Mutating a minibinder against a phage gp6-like head-tail connector protein

The starting design is an 85-residue minibinder of strands and helices, and the prediction cannot place it reliably anywhere on its target, a phage gp6-like head-tail connector protein from Hyphomicrobiales. Every structure and effect described here is computed, not measured.

Target: MLMRLSQPDGLFVSIDDVKAHVIVDTTDDDELIKAYIRAATRLAEDRMGRILLPTEFEYRVDRWCGPIAIPAAPIRDVAEVFYLDENHVEQTLAAGDWYYVITAEGATVRFTDAFSSPALSNRPQAVRLRFMAGFDDPDVTGSGDDPDLKQDPVDRLIVMILVANWYQSREPVAIGAVVAEIPFSANSLIEMRKIYR

Starting design: HDDDDDRVEVYQARDGDRLTSVVFEAGGDRLEVDLDELRRDHDGDGSVEVELRDRLVPVVELRDDRVILNPWAFRRARRDDDDDR

The predicted pose of the binder on its target:
């Protein structure tokens, strides 16, 4: 089970770019537009299997099975491995007992020769991986130098299209299924970017 | 050899919550960084960099009290600097 632990402070696309796109020159709807940007970003993340801004996650599995594949990309780091012991108490696995391998589809956690699998709780989700994923946000991560962590223009376009569609159709009479629908143009771009796992 | 293009291994050592060392491995190359030495030599504000194309790109940065890792820079510099393997 993949659990989101943080919310990005910034916006994946600037509100000024969105307002220019939908031809809005007031501030009356700024908080609504920001809410649409965050919702569109989350929708794009869920559909593509990609994390668009730096976000902390916890991935939980039931037992020690190696290797453990993390279904999120791009992975920035894997900070710690936790487990529930036989008393259902969370323990930290020693750093020398594991390492991780970053791949295009995410990362795998693997165990070293020093690893002697600790006894686990018989409850589900006893093994827990804490990690950071997402493309660079220059204002947060300070980097834009790594091409593999650079935001993709297609992802920005997907979010822009979704927000514009929802904003232009926000009238109460027209709201119906609008938020649930993805425009054909956005859906085509999402399929281009999607990671199949 | 498509797997080698997108693979980097990261090993860590800690003392409590403090990351004390990190090792990057990709395509047979290895870089080990002693973070306590880096903190000491740079008064807590330093970096370890690799050459990517014509620029130096950090693989480890000390930023205030934080350690920022960039394993992808190591993998990418390895591909760019040498043959495909």
């Amino acid at each position: 089970m993949l659990m989101r632990l943080s919310q990005p402070d910034g916006l994946f696309v600037s509100i000024d770019d969105v307002k220019a796109h939908v031809i809005v020159d007031t501030t009356d709807d700024d908080e609504l537009i920001k809410a649409y940007i965050r919702a569109a970003t989350r929708l794009a993340e869920d559909r593509m299997g990609r994390i668009l801004l730096p976000t902390e996650f916890e991935y939980r599995v039931d037992r020690w099975c190696g290797p453990i594949a993390i279904p999120a990309a791009p992975i920035r780091d894997v900070a710690e491995v936790f487990y529930l012991d036989e008393n259902h108490v969370e323990q930290t696995l020693a750093a020398g007992d594991w390492y991780y391998v970053i791949t295009a589809e995410g990362a795998t956690v693997r165990f070293t020769d020093a690893f002697s699998s600790p006894a686990l709780s018989n409850r589900p989700q006893a093994v827990r991986l804490r990690f950071m994923a997402g493309f660079d946000d220059p204002d947060v991560t300070g980097s834009g130098d790594d091409p593999d962590l650079k935001q993709d223009p297609v992802d920005r376009l997907i979010v822009m299209i979704l927000v514009a569609n929802w904003y232009q159709s926000r009238e109460p009479v027209a709201i119906g299924a609008v938020v649930a629908e993805i425009p054909f143009s956005a859906n085509s771009l999402i399929e281009m970017r999607k990671i199949y796992r | 050899h498509d797997d080698d293009d997108d693979r980097v291994e990261v090993y860590q050592a800690r003392d409590g919550d403090r990351l004390t060392s990190v090792v990057f491995e990709a395509g047979g190359d290895r870089l080990e960084v002693d973070l306590d030495e880096l903190r000491r030599d740079h008064d807590g504000d330093g970096s370890v960099e690799v050459e990517l194309r014509d620029r130096l790109v950090p693989v480890v940065e000390l930023r205030d009290d934080r350690v920022i890792l960039n394993p992808w820079a190591f993998r990418r510099a390895r591909r760019d600097d040498d043959d495909d393997r």

Each variant is built on the best design so far, which I call the reference. Mutations are always in the binder.

1. The sequence containing R55L+P71V+R76A is predicted to bind the target more loosely. It removes arginines from the binder's strand 5 and helix 3, plus a proline from that helix. Neither version docks convincingly, so there are no contacts to explain the drop. The starting design remains the reference.

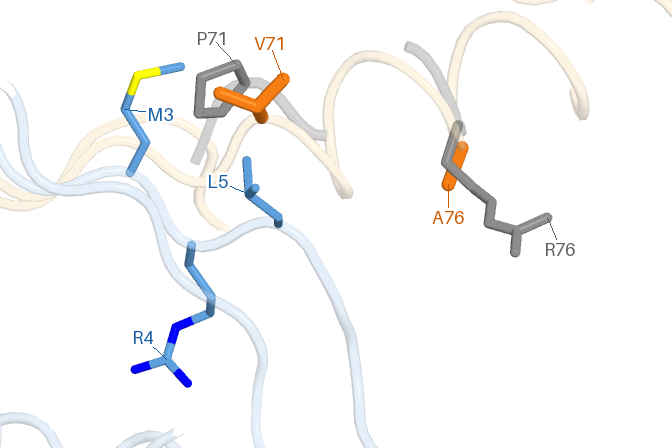
P71V and R76A near target M3, R4 and L5, with the old binder laid onto the new pose, old side chains gray, new ones orange and target residues blue. Dashes in these pictures mark polar contacts in a single prediction; the description keeps to bonds found in a majority of the models.

2. The short version for R55F+R75L: likely worse binding. Arginines in the binder's strand 5 and helix 3 become hydrophobic, but the placement stays too uncertain to interpret. Both mutations are dropped.

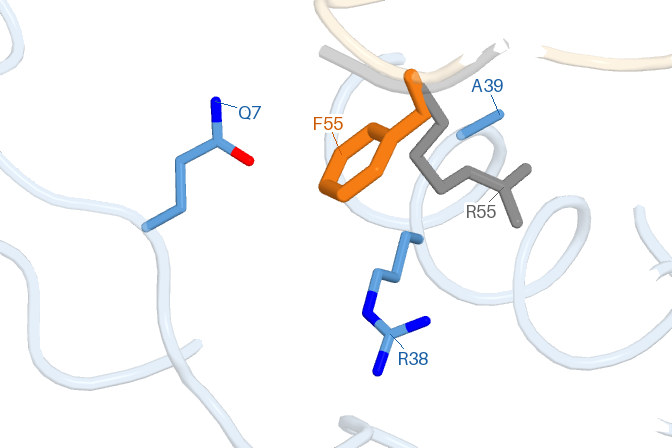
R55F near target Q7, R38 and A39, with the old binder laid onto the new pose.

3. On this prediction, E32D+I68W would make binding much stronger. The binder now has a credible pose, with its W68, in strand 7, resting against target V140 and T141. Binder D32, in strand 3, makes no consistent contact. A broad indole covering that target loop is the plausible explanation, though the two mutations are not tested apart. Both enter the reference.

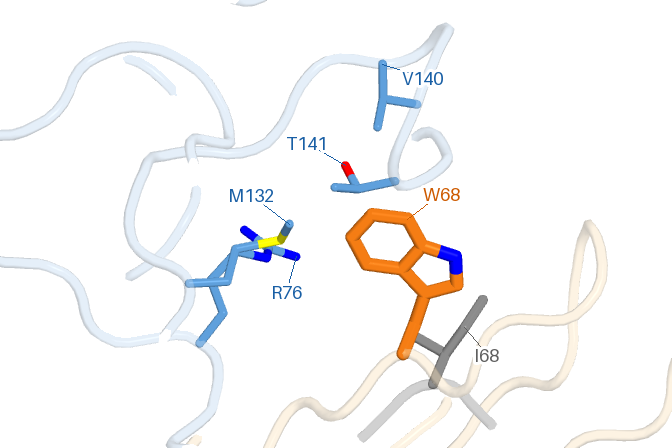
I68W with target R76, M132, V140 and T141.

4. The sequence containing E61F is expected to bind more tightly. In the binder's strand 6, glutamate only grazes target T141, whereas phenylalanine sits firmly against it. A ring probably covers the threonine better, with no charge to desolvate. Binder Q12, R63 and W68 also gain contact with target W98, V140 and P54, respectively. E61F is kept.

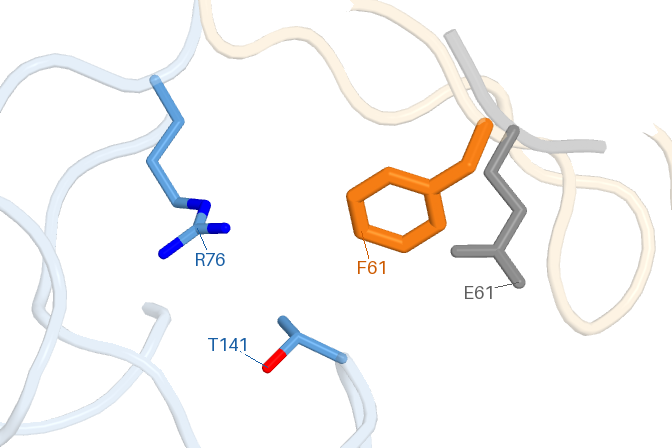
E61F with target R76 and T141.

5. The short version for Y11H: likely little or no change in binding. Tyrosine and histidine at this position in the binder's strand 1 both lie against target Y99, so the smaller ring seems adequate here. The reference keeps its tyrosine.

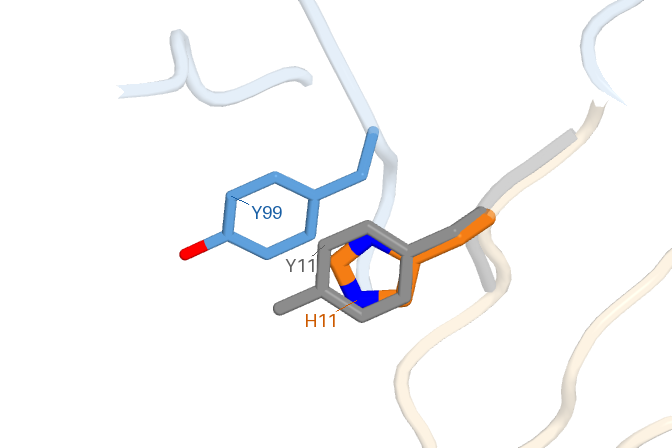
Y11H with target Y99.

6. On this prediction, R63I would make binding much weaker. Binder R63, in strand 6, lies along target V140 and T141 and hydrogen bonds to the V140 backbone. Isoleucine cannot make that side-chain bond, and the binder adopts a different pose, with its I63 against target A35, Y36 and A39. The arginine presumably helps fix the binding site, and it stays.

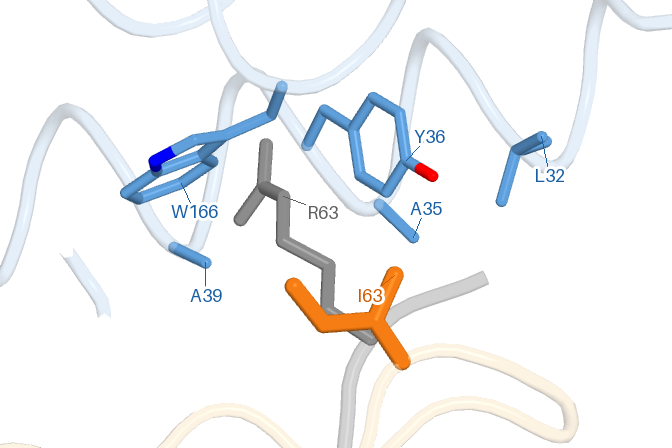
R63I with target L32, A35, Y36, A39 and W166, with the old binder laid onto the new pose.

7. The sequence containing E25F+A26S+E49T binds more tightly in the prediction. These positions, in the binder's strands 2 and 4, have no lasting target contact before or after. Elsewhere, binder R75 gains a salt bridge to target D148, while binder R55 leaves target D145. Removing two negative charges might ease the approach to that acidic loop, but any effect appears indirect and no single mutation can be credited. All three are carried forward.

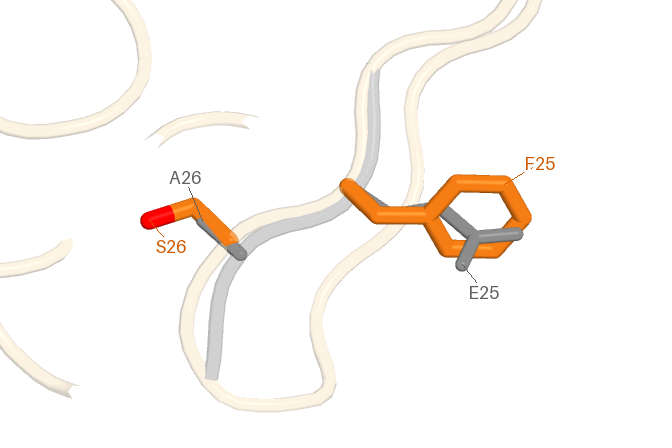
E25F and A26S, with no target residue near enough to draw.

8. The short version for Y11H+Q12K+V48A: likely worse binding. In strand 1, binder Q12 hydrogen bonds to the backbone of target V78 and A79. Lysine keeps the V78 bond and adds a salt bridge to target D77, but gives up A79. Binder H11 still meets target Y99, and position 48, in strand 4, stays off the interface. Binder R14 gains a salt bridge to target E80, while binder V57 and W72 lose target D146 and A104, respectively. New salt bridges evidently don't guarantee a gain, and the set is dropped.

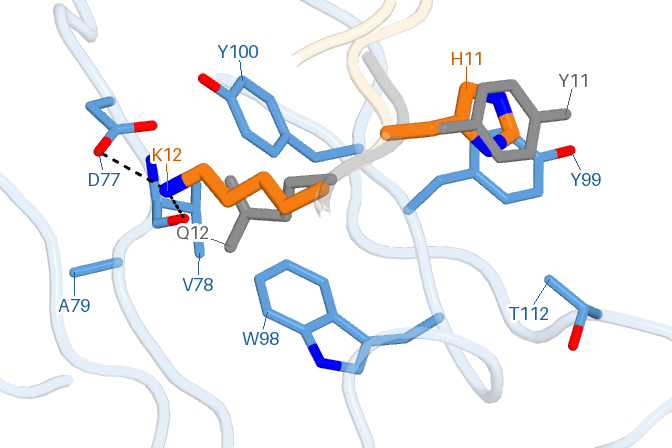
Q12K and Y11H with target D77, V78, A79, W98, Y99 and Y100.

9. On this prediction, V57A would make binding weaker. The valine in the binder's strand 5 leans on target D146, and alanine no longer does. Binder F61 also loses target T141, and binder W72 trades target T103 and A104 for L149. The valine may help position the surrounding interface, and the reference retains it.

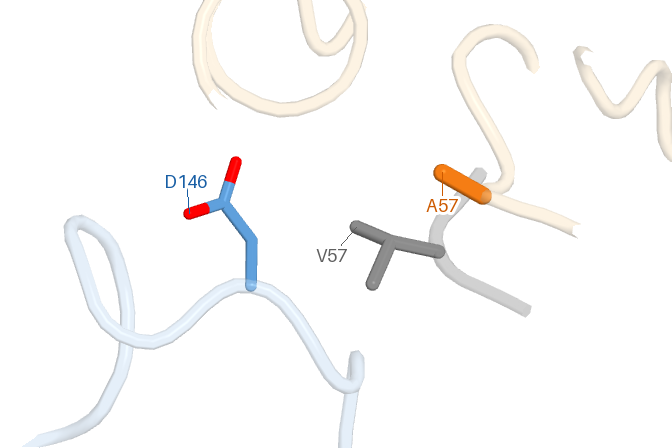
V57A with target D146.

10. The sequence containing R7D+F61E+W72F is predicted to bind far more loosely. Binder loop residue 7 keeps its contact with target V101 and no longer puts a positive charge near target R110. However, binder E61 only skims target T141 through S143, undoing the gain of variant 4. In helix 3, binder F72 keeps target I102 and D148 and adds P74 and L149, but loses T103, A104 and the tryptophan's hydrogen bond to D148. The changes at 61 and 72 probably outweigh any charge relief. Nothing is kept.

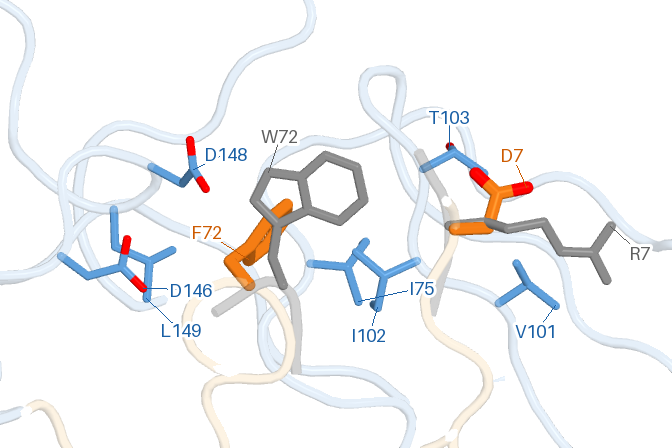
W72F and R7D with target V101, I102, T103, D148 and L149.

11. The sequence containing only Y11H, now on the reference from variant 7, is expected to bind more loosely. Histidine still touches target Y99, and binder R14 even gains a salt bridge to target E80, so the contacts don't explain the loss. A swap that was neutral on one background need not be on another, and this one may have contributed in variant 8. The tyrosine stays.

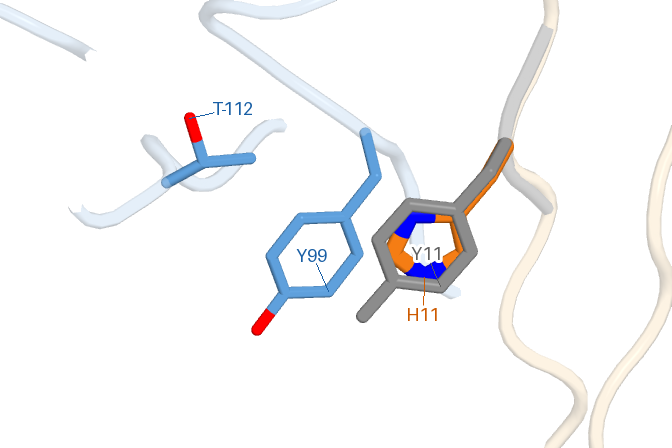
Y11H with target Y99 and T112.

12. On this prediction, V8L+D41R+L52W would make binding stronger. In the binder's strand 1, leucine preserves valine's backbone hydrogen bond to target I102 and adds side-chain contact with it, a natural hydrophobic match. Binder R41, in helix 2, is off the interface like the aspartate before it, and W52, in strand 4, loses leucine's faint contact with target P147. Binder F61 gains target G142, binder R63 moves its hydrogen bond to the backbone of target D139, and binder V57 lets go of target D146. V8L offers the most direct explanation but is not isolated. All three join the reference.

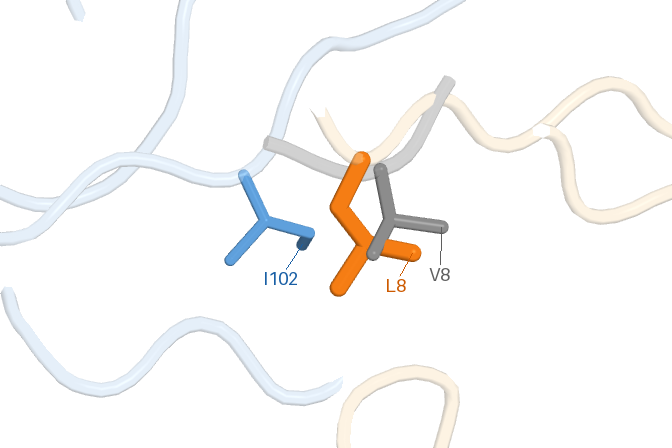
V8L with target I102.

13. The sequence containing R7E+Y11Q+W72H is modelled as binding far more loosely. Binder E7 hardly reaches target V101, where arginine made good contact, while binder Q11 still meets target Y99. Binder H72 gains a hydrogen bond to the backbone of target I75 and keeps I102, D148 and L149, but loses P74. Binder Q12 and N70 also lose their hydrogen bonds to target A79 and D146. As in variant 10, shrinking residue 72 may be costly, but it again comes with an acid at 7. The set is dropped.

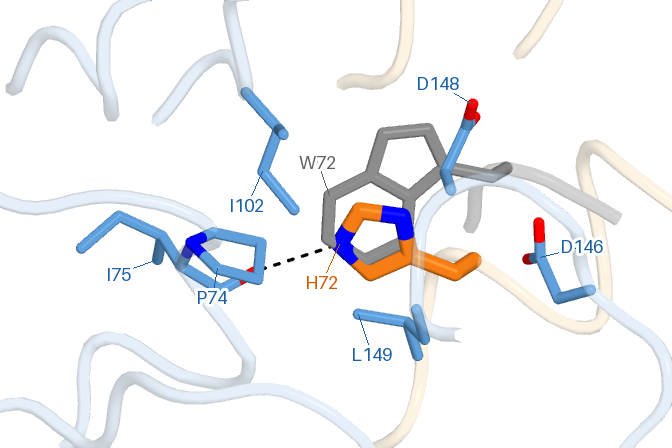
W72H with target P74, I75, I102, D148 and L149.

14. The short version for Y11F: likely much worse binding. Only a hydroxyl is removed, yet the pose shifts and binder residue 11 leaves target Y99. Binder F61, R63 and N70 lose their contacts with target G142, D139 and D146, respectively. Histidine and glutamine both held the Y99 contact, so a polar group may matter here, although no hydrogen bond from the tyrosine shows why. The reference is unchanged.

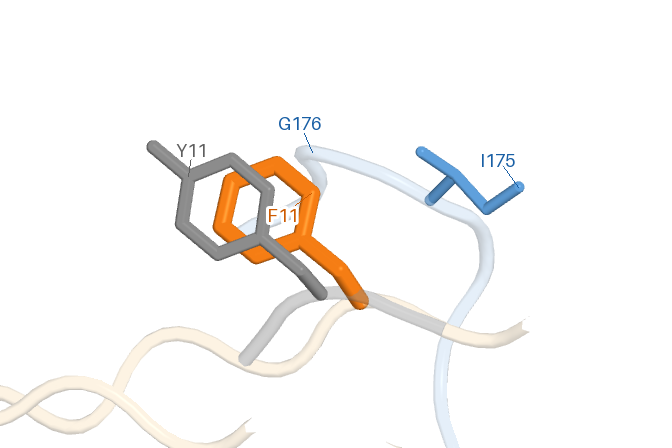
Y11F with target I175 and G176, with the old binder laid onto the new pose.

15. On this prediction, L8D+E9A+V10L would make binding much weaker. In the reference, binder L8 and V10 pair with target I102 and Y100 through both backbone hydrogen bonds and side-chain contact, and binder E9 lies against target Y99. The variant cannot be placed reliably. Aspartate is a poor strand former and a poor partner for isoleucine, so disrupted strand pairing is a reasonable guess. None of these is kept.

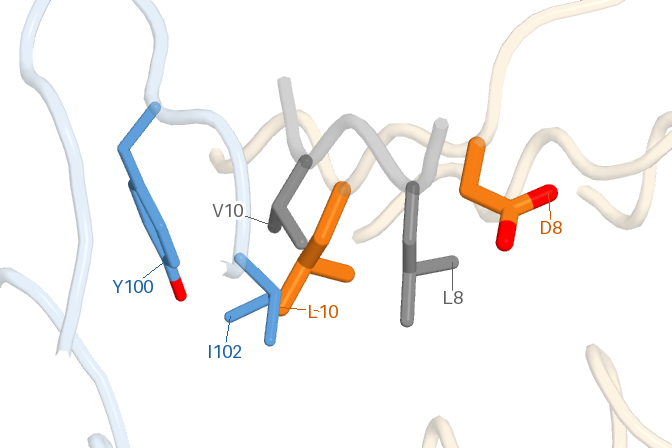
V10L and L8D with target Y100 and I102, with the variant laid onto the earlier design's pose.

16. The sequence containing V10Y+W68V is predicted to bind far more loosely. Binder V10 pairs with target Y100, and binder W68 spans target P54, R76, M132 and T141, but with both replaced the docking becomes uncertain. Tyrosine may crowd the strand pairing, and valine is probably too small to fill the tryptophan's place. Either could be responsible, and both are dropped.

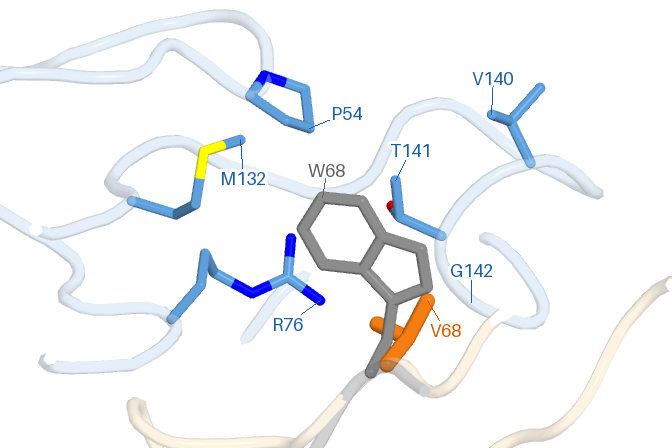
W68V with target P54, R76, M132 and T141, with the variant laid onto the earlier design's pose.

17. The short version for R76D: likely much worse binding. The binder's R76, in helix 3, forms salt bridges to target D146 and D148 and rests on P147. Aspartate puts a negative charge beside those same acids, most likely turning attraction into repulsion. A few new contacts, such as binder L69 with target D77, don't compensate. The arginine stays.

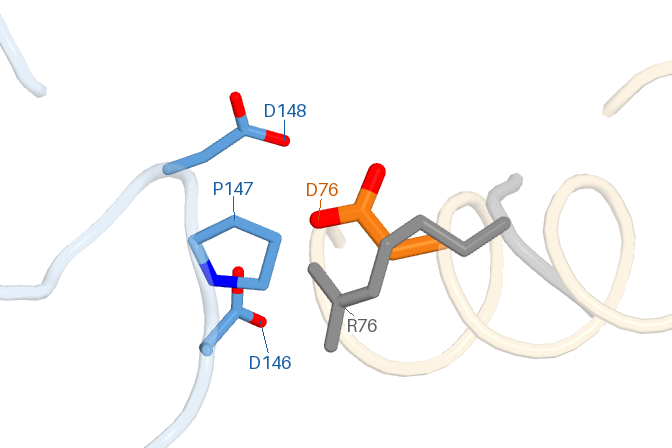
Binder R76D with target D146, P147 and D148.

18. On this prediction, R66D+L69T+R76M would make binding much weaker. In strand 7, binder R66 only brushes target M132, and binder L69 is similarly marginal against target R76 and Y100. Methionine at binder position 76 cannot form the salt bridges to target D146 and D148, and no dependable pose remains. That charge loss is the likeliest cause, though the other mutations may contribute. The set is dropped.

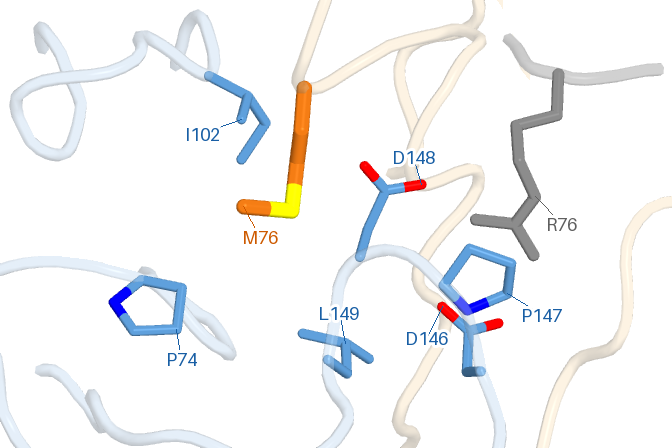
Binder R76M with target D146, P147, D148 and L149, with the variant laid onto the earlier design's pose.

The best design overall is variant 12, which carries V8L+E25F+A26S+E32D+D41R+E49T+L52W+E61F+I68W. It has a confidently modelled interface and is predicted to bind far better than the start.

Final design: HDDDDDRLEVYQARDGDRLTSVVFFSGGDRLDVDLDELRRRHDGDGSVTVEWRDRLVPVVFLRDDRVWLNPWAFRRARRDDDDDR

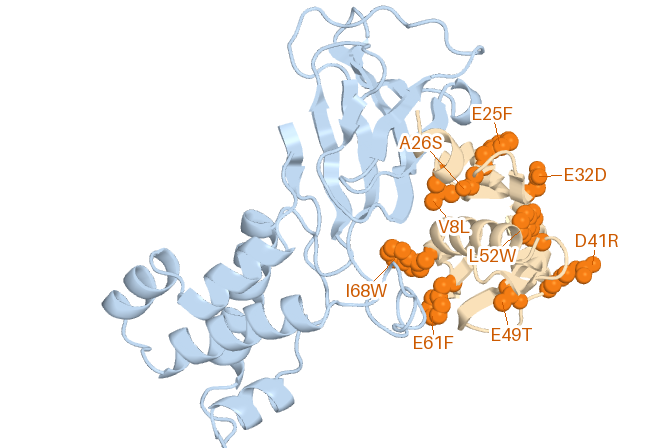
The whole final complex, with the target pale blue, the binder pale orange and side chains that differ from the start as orange spheres.

So what does this target want? The predictions favor a binder strand paired with target Y100 and I102, with modest hydrophobic side chains such as binder L8 and V10. Next to these, they favor binder Y11 against target Y99 and binder Q12 bonding to the backbone of target V78 and A79. Around target D139 through G142, they favor aromatic bulk from binder F61 and W68, plus a long hydrogen bond donor such as binder R63. At the acidic loop around target D146 and D148, they favor positive charge from binder R76, supported by a hydrogen bond from binder N70 and by binder W72 covering target P74, I102 and L149.

The clearest things to avoid, going by the predictions for single mutations, are an acid at binder 76, isoleucine at 63, phenylalanine or histidine at 11, alanine at 57 and glutamate at 61. Smaller residues at binder 68 or 72, acids at 7 or 8 and a bulky ring at 10 also look unfavorable, but that evidence comes only from combined mutations.